The target is a GP-PDE domain-containing protein from Clostridia, and the sequence used here may represent just one domain. Its site combines a charged N-terminal stretch with a largely nonpolar patch formed by strands and neighboring loops.

Target sequence: MDVKRDIVVEGHRGYCAVFPENTMISYEAAMDLGVDAVEFDIRLTKDKVPVLMHDGNAKCTCDVDVNIDELTLEEVKQKLSPAYTKKFGNKYVQCGLTVPTFEELCALAAKKRPDIHMGTELKISTKETADLAVAILKKYGLFENAYFYLWDTRIVEYIKTKYGGRTMGYLKRSMKYHGKDPYRYYDDIGLSMSQVKSIFYPLYVRRGFPVHMFCADTEKDVRFFLSKKECGLITANDPVPLMKVLGREIGKVKGAEEWTSKN

The binder is a nanobody of 121 residues, starting from: QVQLVESGGGLVQPGGSLRLSCAASGFTIDEYWMTWVRQAPGKGPEWIATINFHDAAKYADSTKGRFTISRDNAKNTLYLQMTSLKPEDTALYYCARPTFLGIRGTDFSYRGPGTQVTVSS

The two are predicted to dock like this:
Amino acid sequence: MDVKRDIVVEGHRGYCAVFPENTMISYEAAMDLGVDAVEFDIRLTKDKVPVLMHDGNAKCTCDVDVNIDELTLEEVKQKLSPAYTKKFGNKYVQCGLTVPTFEELCALAAKKRPDIHMGTELKISTKETADLAVAILKKYGLFENAYFYLWDTRIVEYIKTKYGGRTMGYLKRSMKYHGKDPYRYYDDIGLSMSQVKSIFYPLYVRRGFPVHMFCADTEKDVRFFLSKKECGLITANDPVPLMKVLGREIGKVKGAEEWTSKN
Amino acid sequence: QVQLVESGGGLVQPGGSLRLSCAASGFTIDEYWMTWVRQAPGKGPEWIATINFHDAAKYADSTKGRFTISRDNAKNTLYLQMTSLKPEDTALYYCARPTFLGIRGTDFSYRGPGTQVTVSS
Repeated sequence: MDVKRDIVVEGHRGYCAVFPENTMISYEAAMDLGVDAVEFDIRLTKDKVPVLMHDGNAKCTCDVDVNIDELTLEEVKQKLSPAYTKKFGNKYVQCGLTVPTFEELCALAAKKRPDIHMGTELKISTKETADLAVAILKKYGLFENAYFYLWDTRIVEYIKTKYGGRTMGYLKRSMKYHGKDPYRYYDDIGLSMSQVKSIFYPLYVRRGFPVHMFCADTEKDVRFFLSKKECGLITANDPVPLMKVLGREIGKVKGAEEWTSKN
Repeated sequence: QVQLVESGGGLVQPGGSLRLSCAASGFTIDEYWMTWVRQAPGKGPEWIATINFHDAAKYADSTKGRFTISRDNAKNTLYLQMTSLKPEDTALYYCARPTFLGIRGTDFSYRGPGTQVTVSS
């Protein structure tokens, strides 16, 4: 396989194969590893602060059965630790992890990797969430590095027309609303592994959008995505196989014992 | 050793036509999105057109309907056919292989030195 193409290596929720997803330890590790981009999931607290969490409920990653939008930021910081014991056991319990704010991630990126691309997924499909996310990206000089993963065509249009942001949508039937021309404001399209494997793949790519493909964590899956000319960004839970196939230098990351409580 | 070398620029009257060429070496042009960008004196770069692997093309509003991007894979060459030229089309035109996040933008992995197009009566 010819791997001369410029492929964006995106760390899914940071380096989530090894570290708890959507946490500062995960993002610091992804940046140390040398990824081109990080992806993160934005939700709002009760007091409307953007925070990083994939699910709306904290049970999966924090072992607390509460909805994130029912807690203020102060309560989120006090009550929740996203050590993800269901996946990692006690490995990260003593690290003192908290649910990050989006601002904390942007501050880290601006200091450590100001060149990093920001794969910004809005889990709350509202203009308010979009405005808050864009404001924080601009505060840290990261808006021009950002692209937005969006599930509602109205928010795709809003980010494109109000801010000129780089937008990614999904296949029409996966989107909350369609409008007259649901693809009109897309810059990019996102396809899952199962969609790339589908016999309908030629139909999915017929409009000529650049494609974000997710997720590939093995050399086999990486090479499968790279066999598709439309592939330009690969999201990985473990970026190491992807980086090796692309011939990238792979940086050293700190383990749990080396992570100090500086949150 | 990727190289992109543009040619075909020159002085042309308003309403006239030009065809720009971009010879690529060090990579196979049909494996990448390819882009034309222009830069007028004292202005930032402006994206003009992008073509994908299947010859699907996208154009900036300022040039839509007047410019056509195409390629000849056998010659490894990208083209920009320009018609109905206006004085505001005066610029340095260059071809580029964009970064993935620079498709339909002005962020490039590689670009050529450009060819000057001047539209003047």

Residues are numbered sequentially along each chain, without an antibody numbering scheme. All structures and outcomes come from computational prediction, so real binding may differ.

In the starting nanobody, CDR3 residues F100, L101 and I103 cover the nonpolar patch, while R97 and S109 engage target D6 and R104 pairs with target D187. W33 in CDR1 and F53 in CDR2 rest against target E230. Each mutant is built on the current lead, initially this design, and compared with it.

F100L shrinks a CDR3 side chain that lies against target V8, P210, V211, H212, G232 and L233. The mutant ranks worse and is set aside. It cannot be placed on the target with confidence, perhaps because leucine fills less of the patch and nothing else in this design compensates.

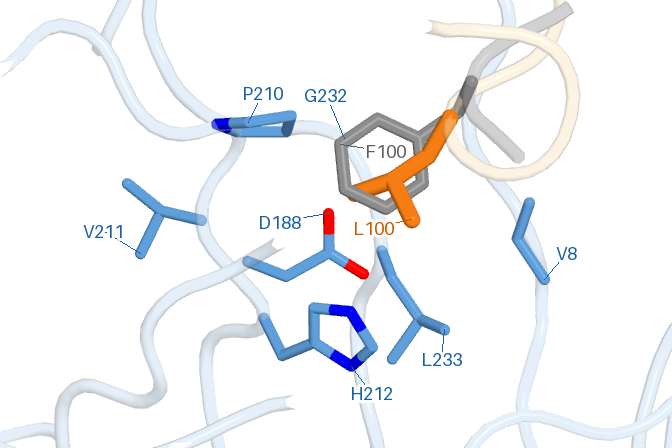
F100L near target V8, P210, H212 and L233, with the old side chain in gray, the new one in orange and target residues in blue. These views use one predicted model apiece and draw its polar contacts as dashes; some don't hold up in repeat predictions, and the text doesn't count them.

E31D shortens an acidic CDR1 residue that sits near the like charge of target D2. Predicted binding is essentially unchanged, and E31 stays. D31 forms a salt bridge with target K229, but such a pair may gain little over leaving both charges in water.

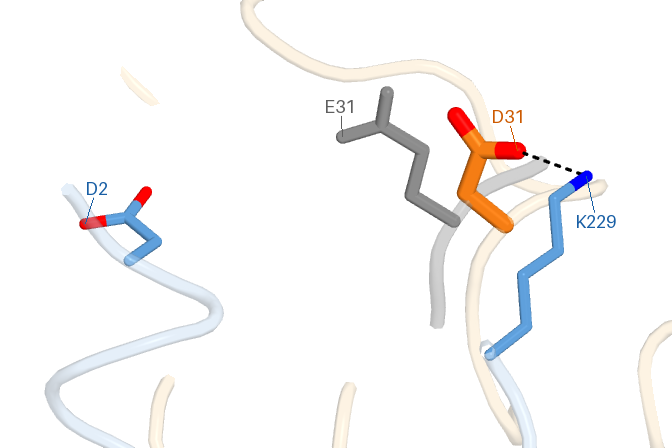
E31D with target D2 and K229.

T99R/F100L changes adjacent CDR3 residues: T99 has no consistent target contact, and F100 covers the nonpolar patch. This mutant is expected to be a stronger binder and becomes the current lead. R99 lies against target D6 and forms a salt bridge with D36, despite the nearby positive charge of R248. Binder L100 touches target P210, H212, G232 and L233, and its backbone hydrogen-bonds to R166. Elsewhere, binder D107 gains a hydrogen bond to target H117, while L101 loses its packing on target V8 and its hydrogen bond to R166. Since F100L alone is unfavorable, the gain points to arginine reaching an acidic partner.

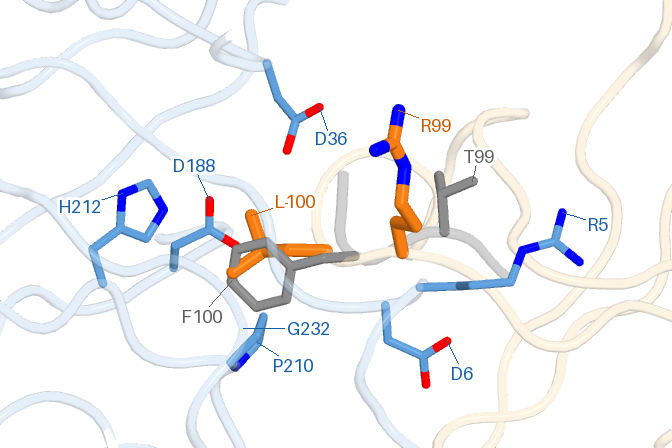
T99R/F100L with target D6, D36, P210 and H212.

R97N/I103E replaces two CDR3 residues: the arginine paired with target D6, and an isoleucine that touches target P210 and hydrogen-bonds to R166 through its backbone. Predicted binding is greatly reduced, and no reliable binding geometry emerges. Losing a salt bridge and putting a charge against proline could both be costly, but their effects cannot be separated here.

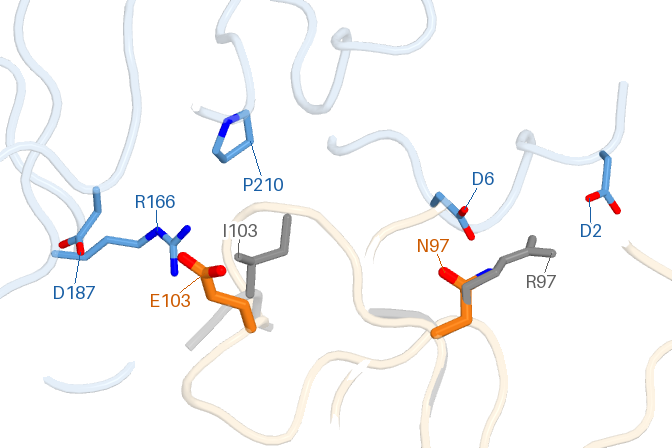
R97N/I103E laid onto the earlier design's pose, near target D6, R166 and P210.

In R99T/D107N, CDR3 gives up the arginine that contacts target D6 and D36, along with the aspartate that hydrogen-bonds to target H117. The pair underperforms in silico. T99 only grazes target D6 and V8, and N107 hardly reaches H117. Binder L101 regains target V8 but stops packing against R166. Either lost polar interaction could account for the decline.

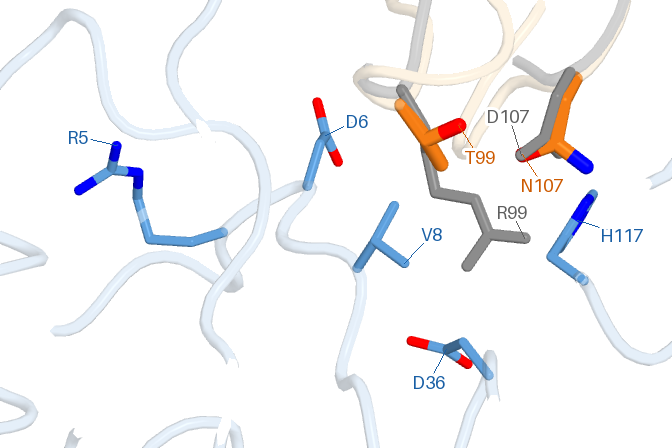
R99T/D107N with target D6, V8, D36 and H117.

S109K puts a long, positive side chain in place of the CDR3 serine that hydrogen-bonds to target D6. It is computed to be strongly unfavorable, leaving the binder's placement uncertain. Although lysine complements aspartate in charge, it probably cannot fit where a small hydroxyl bonds at close range.

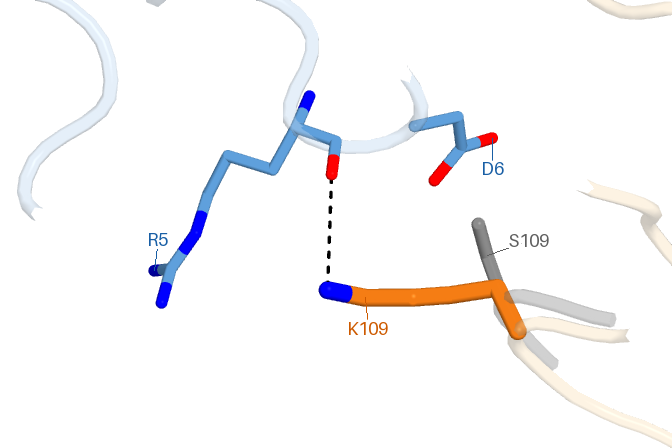
S109K beside target R5 and D6.

I103Y introduces an aromatic ring where the CDR3 isoleucine meets target P210 and its backbone bonds to R166. This mutant ranks far worse. With no trustworthy complex to inspect, one plausible reading is that tyrosine is too bulky and dislodges the loop.

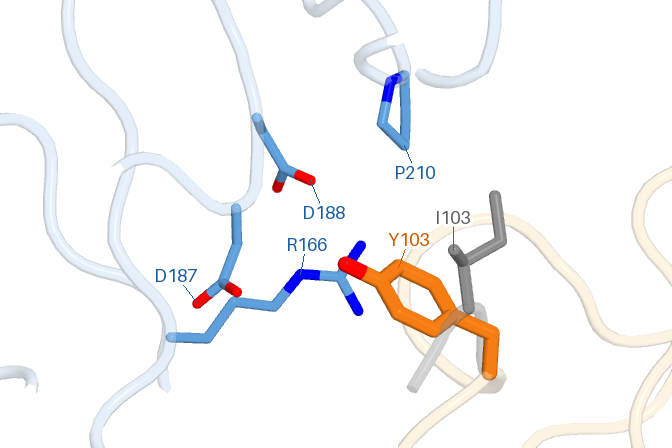
I103Y with target R166, D187, D188 and P210.

H54K alters a CDR2 histidine that hydrogen-bonds to target E230 in the starting design but has no lasting contact in the current lead. Predicted binding is improved, so K54 is carried forward with R99 and L100. The lysine has no lasting partner either, and the contacts do not explain the gain.

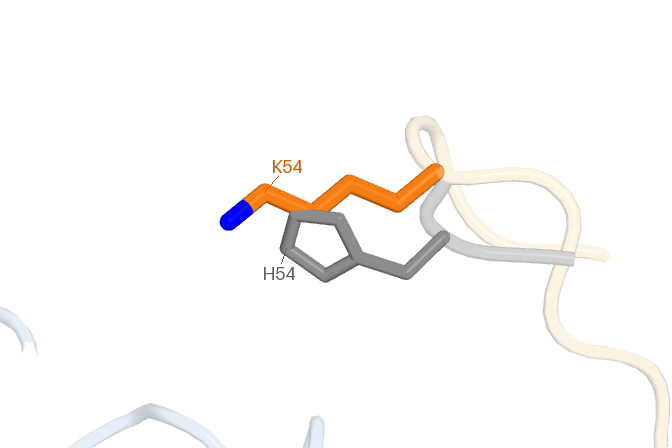
H54K, with no target residue close enough to be drawn.

R97Q/Y110F neutralizes the CDR3 arginine, now paired with both D2 and D6 of the target, and removes the hydroxyl from a CDR3 tyrosine resting on target R5. The result is expected to be a much weaker binder, with no dependable pose. The lost charge is a reasonable suspect, although Y110F may contribute.

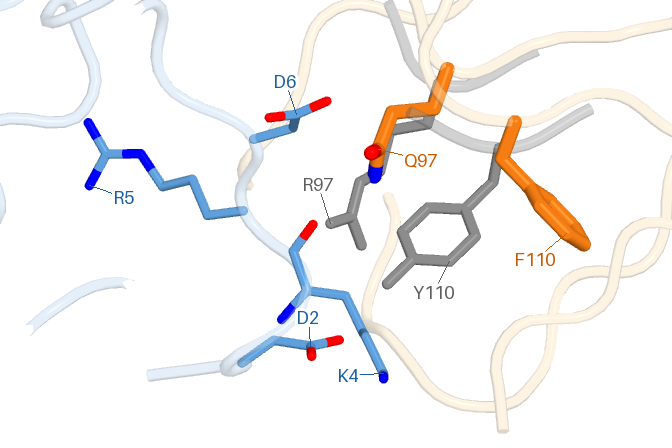
R97Q/Y110F with target D2, K4, R5 and D6.

R97K keeps the positive charge at the same position, facing target D2 and D6. It underperforms by a wide margin in silico, and the complex is no longer confidently predicted. Charge alone thus seems insufficient: arginine's reach and its flat guanidinium group, which donates several hydrogen bonds, probably matter.

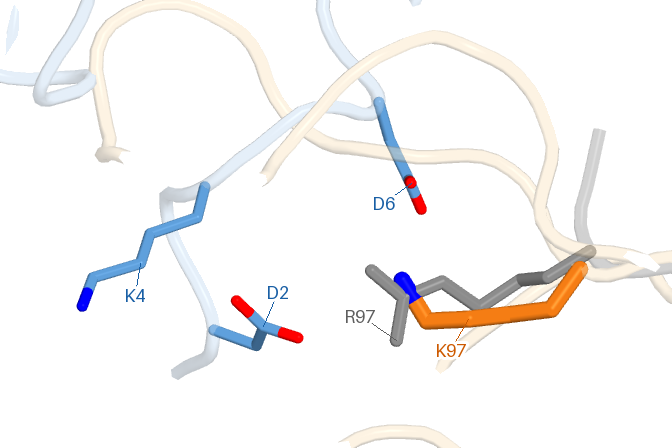
R97K laid onto the earlier design's pose, near target D2, K4 and D6.

Y32R replaces a CDR1 tyrosine that, in the current lead, rests on target D6 and hydrogen-bonds to the backbone of D2. The mutant ranks better and takes over as the current lead. R32 forms a salt bridge with target D6, lies along M1 and V3, and hydrogen-bonds to the backbone of K229. Binder F27 also gains contact with target M1. Arginine likely suits this spot because its long stem can pack while its charged tip links separate parts of the target.

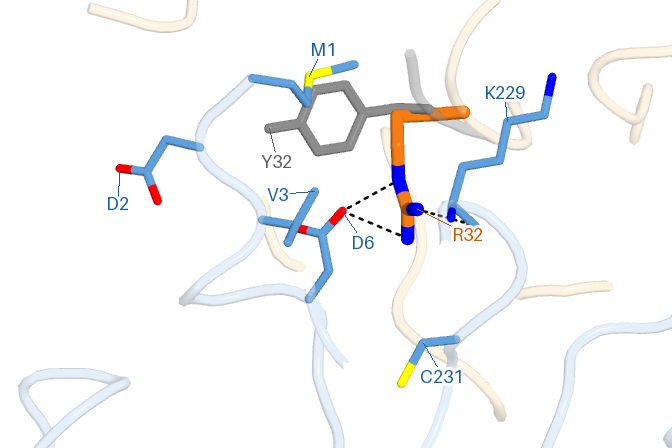
Y32R with target M1, D2, V3, D6 and K229.

R32Y/S109L reverses that mutation and also replaces the serine that now packs against and hydrogen-bonds to target R5 and D6. Predicted binding is sharply reduced. Y32 and L109 merely brush target D6, binder F27 and E31 lose target M1, and R97 loses its bond to the backbone of target D2. The reversal is already computed to be unfavorable, and losing the serine hydroxyl may add to the cost.

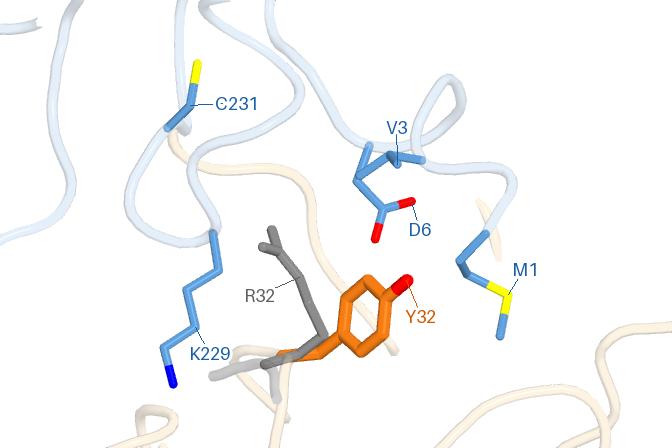
The R32Y mutation with target M1, V3, D6 and K229.

L100H brings a polar ring to the CDR3 position that sits on target P210, H212 and L233 and bonds to R166 through its backbone. It is computed to be unfavorable, so leucine stays. Yet H100 retains those contacts, adds target V8 and G232, and makes hydrogen bonds to H212 and, backbone to backbone, to D6. The contacts do not explain the decline, though burying a polar ring may cost more than the new bonds repay.

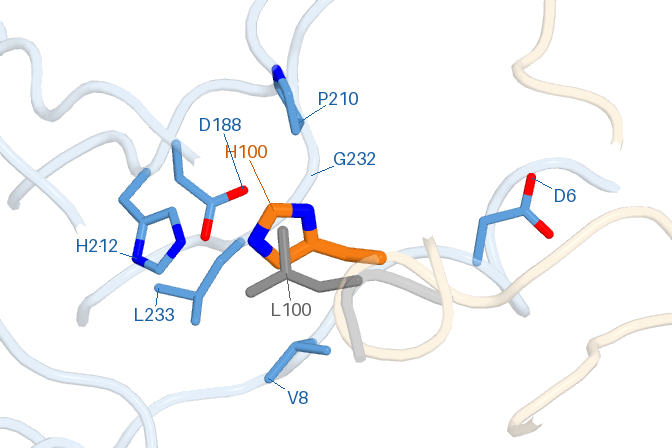
L100H with target D6, V8, P210, H212 and L233.

F53P removes the CDR2 ring that lies against target K229 and E230. The mutant ranks far worse, and P53 makes no persistent target contact. Proline probably cannot cover the nonpolar stems of those charged residues, and its constrained backbone may also reshape the loop.

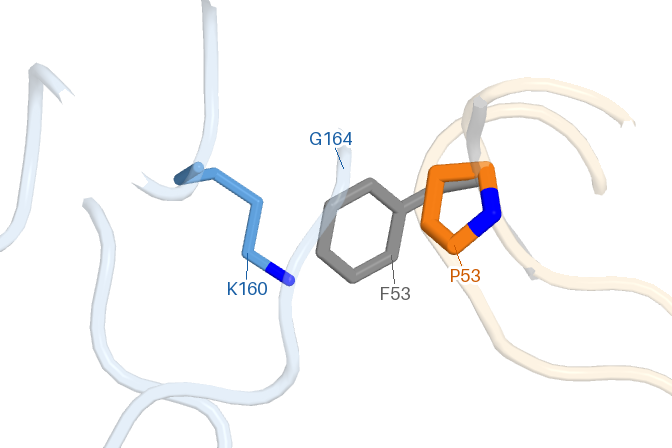
F53P with the old binder laid onto the new pose, showing target K160 and G164.

R99T, this time alone, removes the arginine that touches target D6 and pairs with D36. Predicted binding is reduced. T99 still packs against target D6 but does not reach D36, which suggests that the salt bridge outweighs any repulsion from target R248.

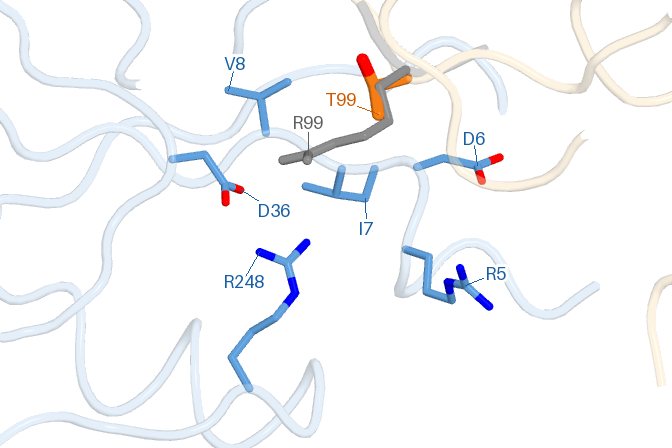
R99T with target D6, D36 and R248.

T28F/R99Y places aromatic rings at a CDR1 position that only skims target M1 and at the CDR3 position paired with target D36. This mutant is expected to be a far weaker binder, and its orientation on the target is unresolved. Tyrosine cannot reproduce the salt bridge and may crowd the site, but an effect of F28 cannot be excluded.

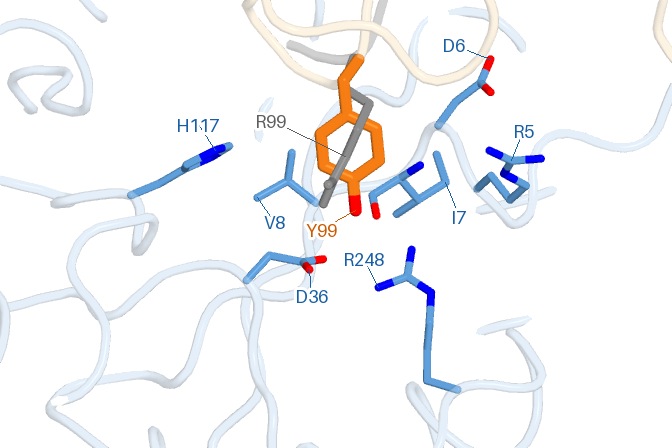
R99Y laid onto the earlier design's pose, near target D6, V8, D36 and R248.

The best design overall carries Y32R/H54K/T99R/F100L. It ranks far better than the start, and its interface is predicted with confidence.

Final sequence: QVQLVESGGGLVQPGGSLRLSCAASGFTIDERWMTWVRQAPGKGPEWIATINFKDAAKYADSTKGRFTISRDNAKNTLYLQMTSLKPEDTALYYCARPRLLGIRGTDFSYRGPGTQVTVSS

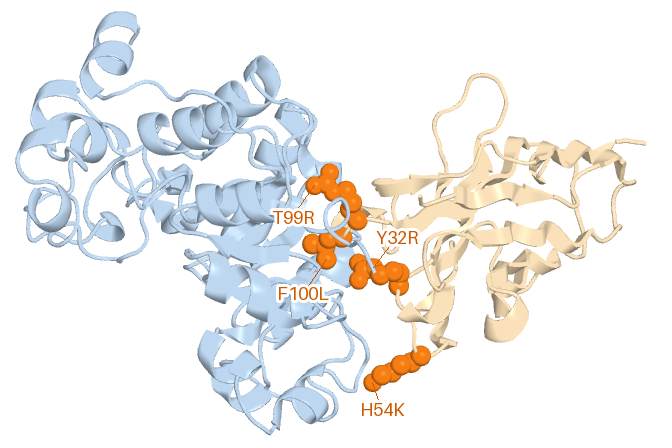
The whole final complex, with the target in pale blue, the binder in pale orange and the side chains that differ from the start as orange spheres.

The predictions favor a binder that surrounds target D6 and reaches D36. Arginines at binder positions 32 and 97 pair with the former, a small serine at 109 hydrogen-bonds to it, and arginine at 99 pairs with the latter. Lysine at 54 is also favored, without a clear structural reason.

Around target P210, H212 and L233, the predictions favor nonpolar side chains: leucine at binder position 100, when accompanied by R99, and isoleucine at 103, both with backbone hydrogen bonds to target R166. Phenylalanine at 53 covers target K229 and E230. Binder W33, L101 and R104 also contribute contacts, though no mutant tests them.

The changes to avoid, by these predictions, are replacing R97 even with lysine, removing R99, enlarging S109, putting histidine at 100 or tyrosine at 103, and introducing proline at 53. A matching charge or an extra hydrogen bond appears to help only when the side chain's size and polarity also suit its surroundings.